The surface covered by the binder was formed mostly by loops, together with a short stretch of strand, on an SH3 domain-containing protein from Streptomycetaceae. The binder, a helical miniprotein of 81 residues, met it chiefly with its first and third helices and the loop preceding the third. All structures and binding outcomes described here were predicted by computation, and none was measured.

Target sequence: MTFRSSRRFAIVAAATMALAGSLMTASPALAAPPQPYGTVVAEHGTYAYAHTLVGSQRLAFLHYGAEVGLHCEVVGETVDGNRIWYELRDRIGGRLAWTPARWMRNTGRVPACSA

Starting binder: SAEELKREFLEDFRAYADAVEADELTPEQLFRVGRAAMRYMDAAPDQAEFIARIQRELRAKLEELEPEALEEFDEEMRRLQ

Backbone model:
Amino acid sequence: MTFRSSRRFAIVAAATMALAGSLMTASPALAAPPQPYGTVVAEHGTYAYAHTLVGSQRLAFLHYGAEVGLHCEVVGETVDGNRIWYELRDRIGGRLAWTPARWMRNTGRVPACSA
Amino acid sequence: SAEELKREFLEDFRAYADAVEADELTPEQLFRVGRAAMRYMDAAPDQAEFIARIQRELRAKLEELEPEALEEFDEEMRRLQ
Repeated sequence: MTFRSSRRFAIVAAATMALAGSLMTASPALAAPPQPYGTVVAEHGTYAYAHTLVGSQRLAFLHYGAEVGLHCEVVGETVDGNRIWYELRDRIGGRLAWTPARWMRNTGRVPACSA
Repeated sequence: SAEELKREFLEDFRAYADAVEADELTPEQLFRVGRAAMRYMDAAPDQAEFIARIQRELRAKLEELEPEALEEFDEEMRRLQ
């Protein structure tokens, strides 16, 4: 989840002028989810892996068009000329998961994991 | 072949990862996967940056488990370069 708990949304009143301002300055509550996202753009889909290499355990299949939250990026096994792997924001089965950036299109800048 | 070397590396990497998860990692496993990684990199130079990251992680774990073996580890990996 998010870089900050998404529970922080029901804020009003205490800031009467801020109430109005808060409502006007907030991106839709619908956008409370943290950015960035990635969309699977490969028709064959991709997998979420337990490590940053294709031979590692596959944790889930991500279908073409699937949208997933991205946490950070790291150098992993080069896949079709692309060495970048994304760590997914949500764990799968309690485990960290990675997917090759080669098959994804992200919505914004993805920070380095070692930051 | 590069394909065969990749298969050997993947096998050793999986064993290493399992040992880490089970808290059963040994220095011998670090040497084993480290050597396999270097042999694979020699046959697949486009993976050099990935293997370099793996080597740094292996070395860090070896330093925690048996720091006196670091010189030998560095020498073996250098020999395989």

Each round tested a substitution in the reference, the best design up to that point, and the reference changed only when a variant outperformed it.

## Round 1: R53Y

R53Y, in the binder's third helix, came out behind in the prediction. The arginine had hydrogen-bonded to target T52 and the backbone of target V75 while resting against target V74. The tyrosine variant could not be placed reliably, perhaps because a rigid ring could not reproduce the reach and multiple donors of arginine.

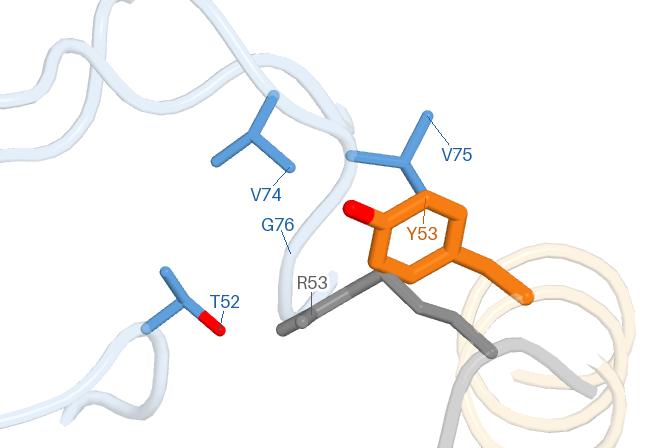
R53Y beside target T52, V74, V75 and G76, with the old side chain in gray, the new one in orange and target residues in blue. Each close-up shows one of several predicted models, with close polar atoms joined by dashes; the text goes by what most predictions agree on, which may be fewer bonds.

## Round 2: F13N

The calculation strongly disfavored F13N. This first-helix phenylalanine had lain against target H51 and L53, and with asparagine the binding mode became uncertain. A small amide was probably a poor replacement for a broad nonpolar face.

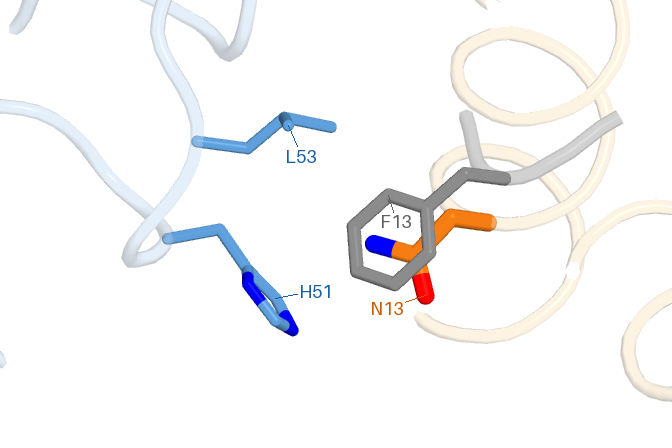
F13N with target H51 and L53.

## Round 3: L25V

L25V was predicted to be damaging. Neither side chain at this binder loop position made lasting contact with the target, so the contacts did not explain the result.

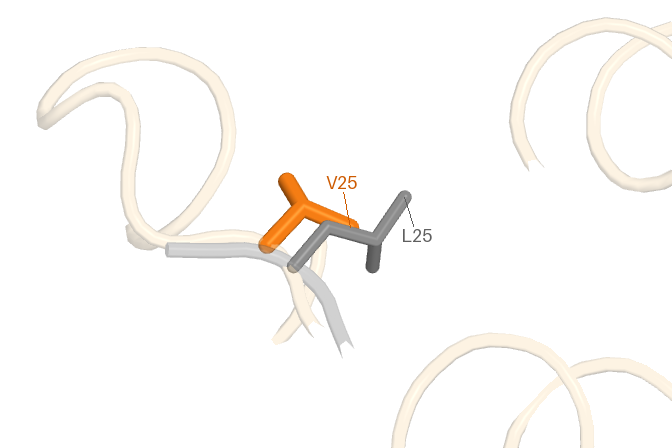
L25V, with no target residue near enough to be drawn.

## Round 4: E21N

With E21N, in the first helix, the design came out behind in the prediction. The glutamate had only grazed target R95, and asparagine kept no consistent contact. A weak charge attraction may have been lost, or the helix may have suited asparagine less well.

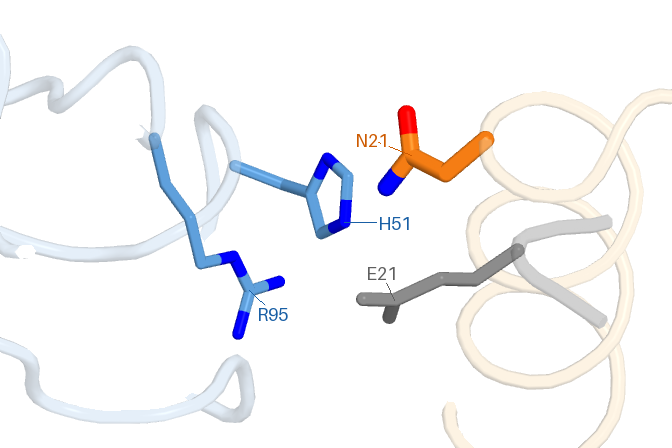
E21N with target H51 and R95.

## Round 5: K6I

K6I was predicted to be severely damaging. The lysine, early in the first helix, had formed a salt bridge with target E77. Isoleucine offered no charge to pair with that carboxylate, which plausibly explained why no dependable complex emerged.

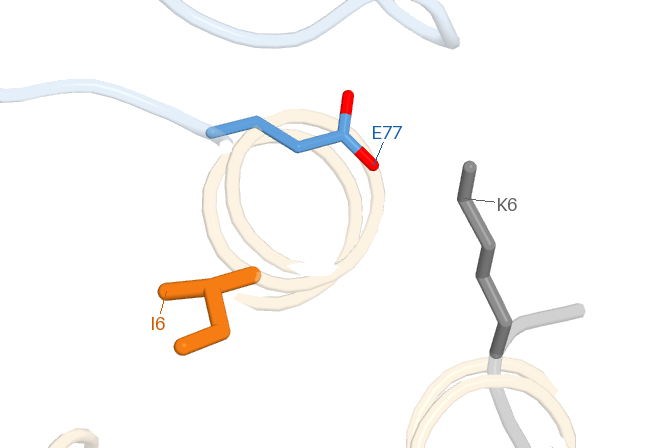
K6I near target E77, with the variant superimposed on the earlier design's pose.

## Round 6: K6N

The calculation disfavored K6N. Asparagine was polar but short and neutral, and the variant's placement was unresolved. Polarity alone apparently could not replace the salt bridge to target E77.

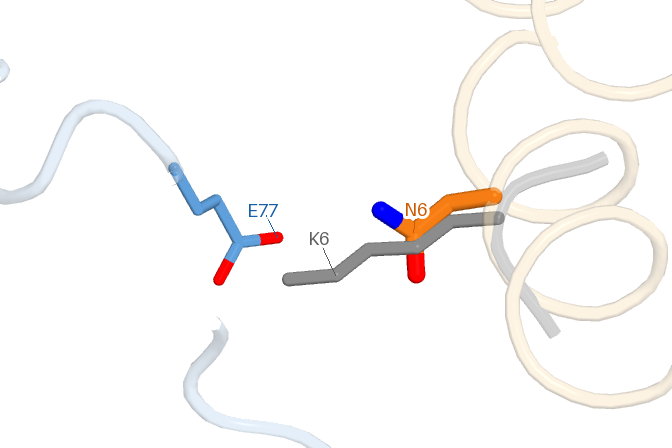
K6N near target E77.

## Round 7: F13L

F13L came out behind in the prediction. Leucine preserved the nonpolar character of the side chain facing target H51 and L53, yet gave no trustworthy binding mode. Together with the asparagine result, this suggested that the size or flatness of the ring mattered too.

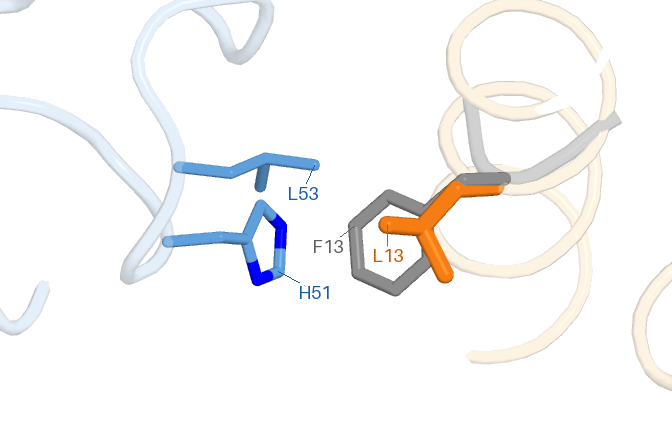
F13L with target H51 and L53, the variant superimposed on the earlier design's pose.

## Round 8: A17S

A17S was disfavored by the calculation. The alanine methyl group, on the first helix, had rested against target H51, whereas serine held no stable contact. The added hydroxyl seemingly disturbed a small nonpolar contact without finding a partner.

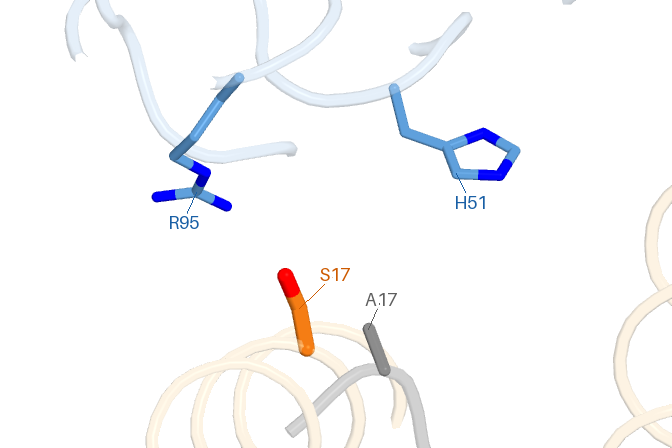
A17S with target H51 and R95.

## Round 9: R14E

R14E came out far ahead in the prediction and became the reference. The first-helix arginine had hydrogen-bonded to the backbone of target G55, while the glutamate only skimmed target H51, S56 and Q57.

The gains lay elsewhere. Binder K6 acquired a hydrogen bond to the backbone of target V54, binder L10 reached target S56, and binder Y40, in the second helix, hydrogen-bonded to target E77. Meanwhile, binder F13 lost its contact with target L53, and binder A17 eased away from target H51. Replacing the arginine probably let the binder settle into a slightly different seat, though the role of the new negative charge was unclear.

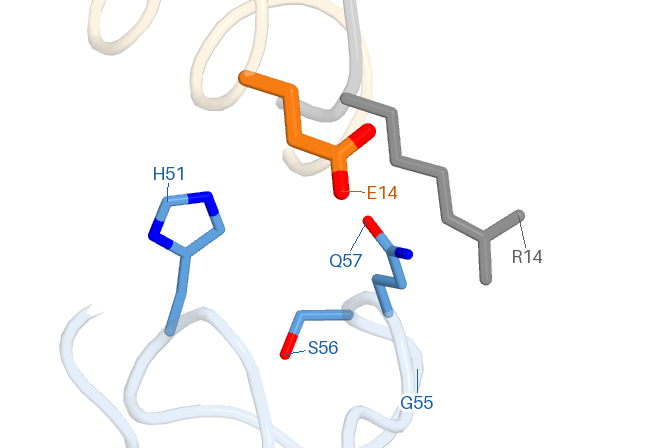
R14E with target H51, G55, S56 and Q57.

## Round 10: F50W

The calculation weighed heavily against F50W. From the third helix, phenylalanine had fitted against target L53, G76 and E77, but the tryptophan variant found no convincing position. The larger ring system may have been too bulky for the site.

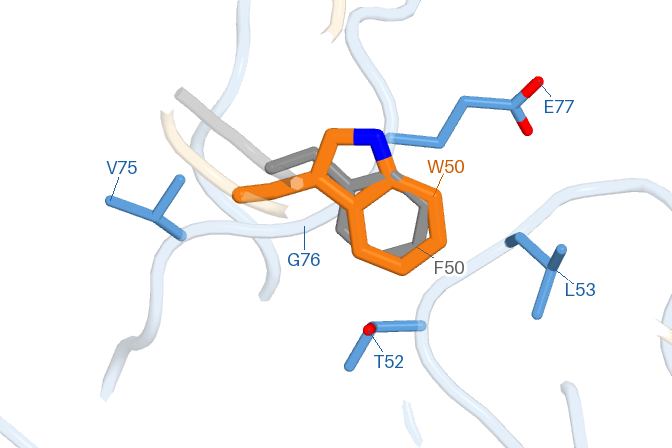
F50W among target T52, L53, V75, G76 and E77.

## Round 11: D46E

D46E was predicted to be advantageous and joined R14E in the reference. Both residues, in the loop before the third helix, hydrogen-bonded to target T78 through the binder's backbone. That contact being unchanged, the interface offered no evident reason for the gain.

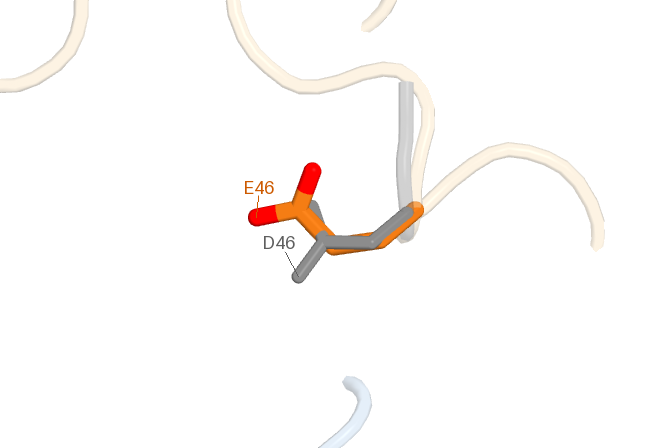
D46E, with no target residue drawn.

## Round 12: F50W

In the R14E+D46E reference, F50W came out far behind in the prediction. Tryptophan kept the phenylalanine's contacts with target L53, G76 and E77 and added target V75. The first helix, however, lost its grip: binder K6 no longer bonded to target V54, binder F9 left target L53, and binder L10 left target G55. The extra bulk appeared to buy local contact at the expense of the overall fit.

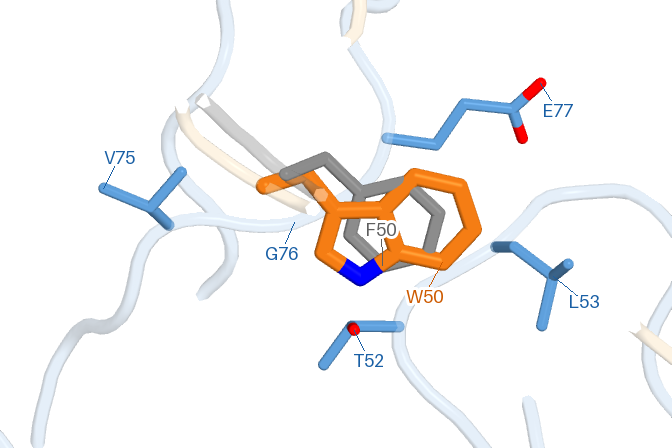
F50W in the updated reference, with target T52, L53, V75, G76 and E77.

## Round 13: A17S

A17S was predicted to be tolerated in this reference, with no clear change, and was not retained. Alanine and serine alike only brushed target H51. Since R14E had already loosened that contact, there was presumably less to lose than in round 8.

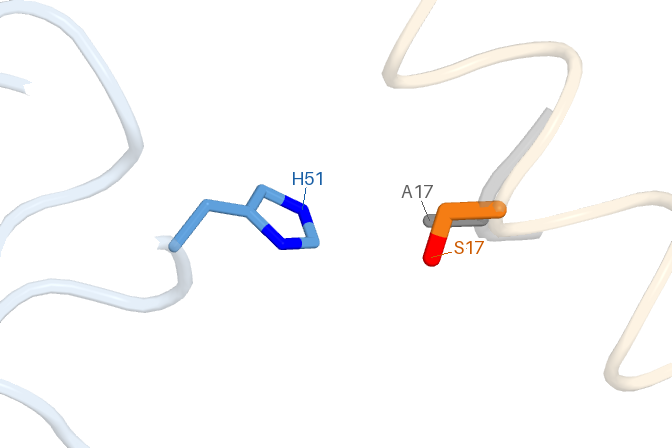
A17S in the updated reference, beside target H51.

## Round 14: K6E

K6E was strongly disfavored by the calculation. The lysine's salt bridge to target E77 and hydrogen bond to the backbone of target V54 gave way to a carboxylate close to E77, where repulsion was expected. The disturbance spread, as binder L10 lost its packing with target L53 and binder R53 its packing with target V75.

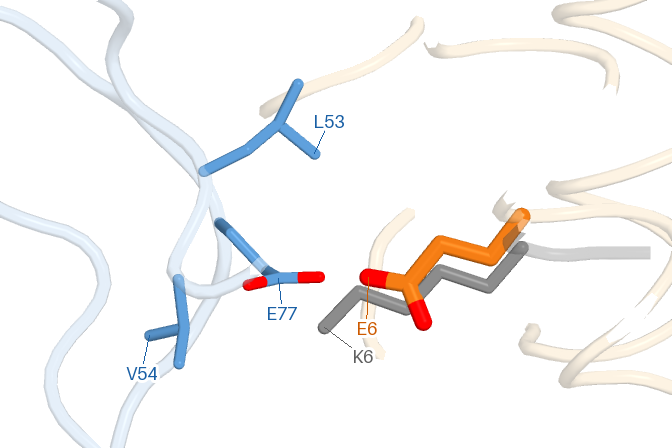
K6E with target L53, V54 and E77.

## Round 15: E49A

E49A came out about level in the prediction, so the glutamate stayed. Alanine at this third-helix position still touched target R83 but could not form the salt bridge. Unlike the pair between binder K6 and target E77, this one appeared to contribute little.

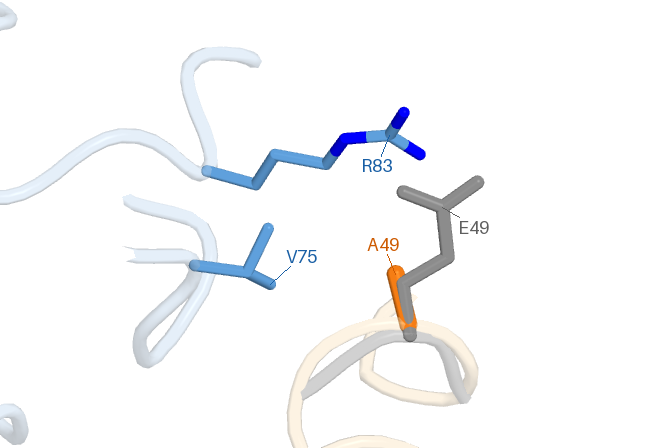
E49A with target V75 and R83.

## Round 16: L5A

The calculation favored L5A, which was carried forward with R14E+D46E. Neither leucine nor alanine, near the start of the first helix, engaged the target consistently. An effect within the binder was possible, but the contacts gave no explanation.

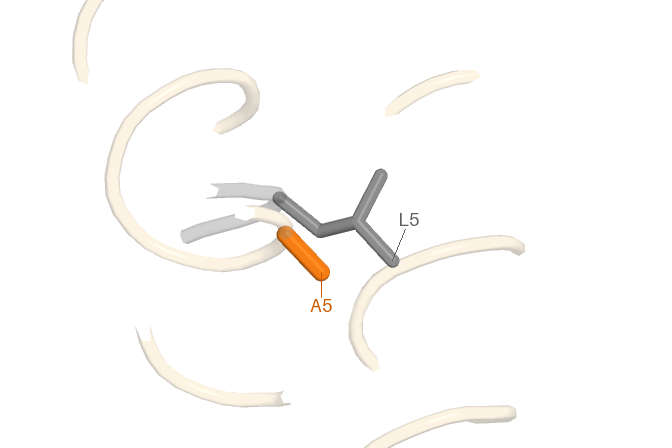
L5A, with no target residue within drawing range.

## Round 17: L10Q

L10Q was predicted to be damaging. The first-helix leucine had covered target L53, G55 and S56. Glutamine kept L53 and G55 and added a hydrogen bond to the G55 backbone, but lost S56. The new bond apparently did not repay the reduced coverage and the cost of placing an amide against a nonpolar patch.

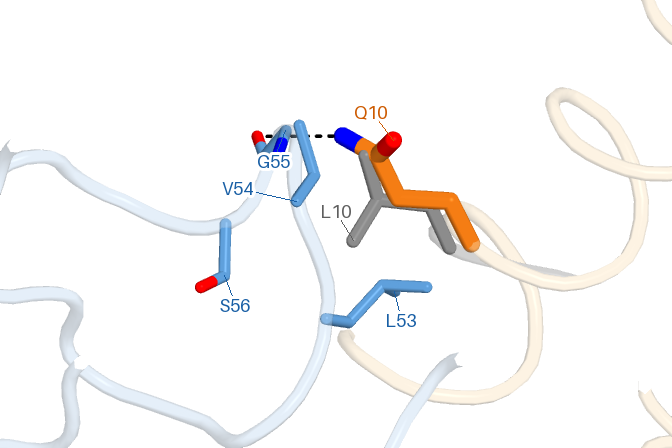
L10Q with target L53, V54, G55 and S56.

## Round 18: K6V

K6V left the design far behind in the prediction. Lysine had lain along target E77, paired with its charge and bonded to the backbone of target V54. Valine sustained none of these contacts, and binder L10 also slipped from target S56. As with the other replacements here, the absence of a long, positively charged side chain was the likely cause.

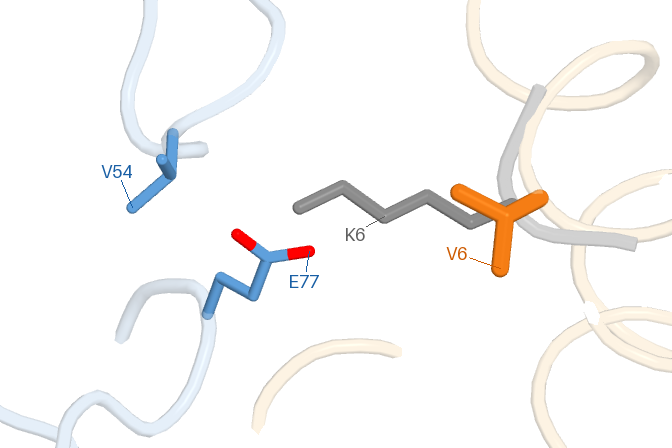
K6V with target V54 and E77.

## Round 19: F13K

F13K was predicted to be highly damaging. Phenylalanine had rested against target H51, which lysine scarcely reached. A flexible, charged chain evidently could not stand in for the ring, in keeping with the asparagine and leucine results.

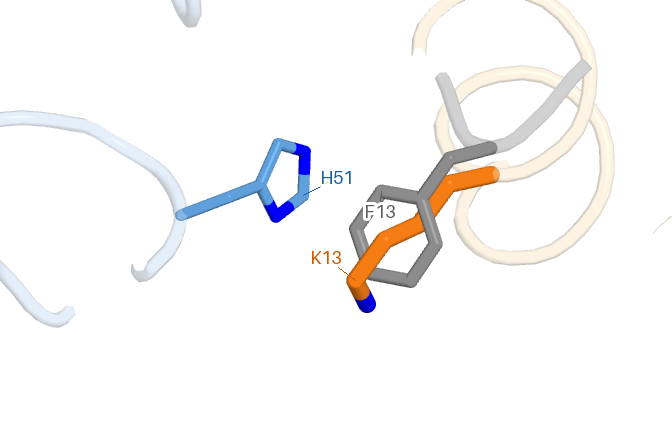
F13K beside target H51.

## The resulting design and the target's preferences

The best design overall carried L5A+R14E+D46E. It came out far ahead of the starting binder in the prediction, and its interface was modelled with confidence.

Final binder: SAEEAKREFLEDFEAYADAVEADELTPEQLFRVGRAAMRYMDAAPEQAEFIARIQRELRAKLEELEPEALEEFDEEMRRLQ

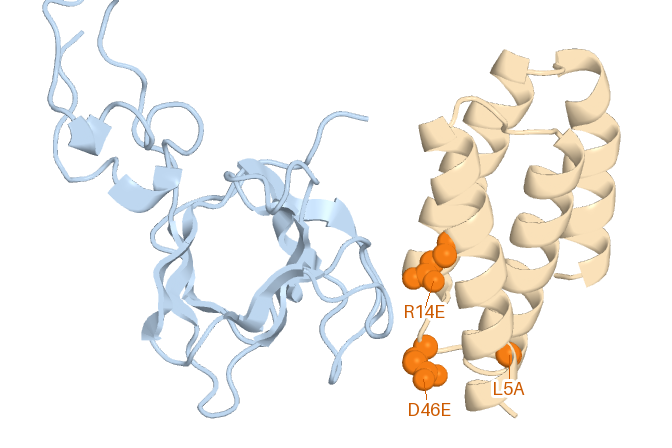
The final complex, with the target in pale blue, the binder in pale orange and the side chains that differ from the start as orange spheres.

The predictions favored a nonpolar core around target L53, supplied by binder F9, L10 and F50, with an aromatic ring at binder position 13 against target H51. Leucine was preferred to glutamine at position 10, and phenylalanine to the bulkier tryptophan at position 50. Around this core, they favored lysine at binder position 6, reaching target E77 and the V54 backbone, and arginine at binder position 53, bonding to target T52 and the V75 backbone. Binder Y40 also bonded to target E77, and binder E46 and Q47 to target T78, although F9, Y40 and Q47 were never varied.

Glutamate was strongly preferred to arginine at binder position 14, and the calculation also favored E46 and A5 and the retention of E21 and L25, none of which owed an obvious debt to direct side-chain contact. Binder position 49 accepted alanine, and position 17 accepted serine in a design carrying R14E+D46E. The changes to avoid, according to the predictions, were a neutral or acidic residue at position 6 opposite target E77, loss of the ring at position 13, tyrosine at position 53, and new contacts gained at the cost of the fit around target L53.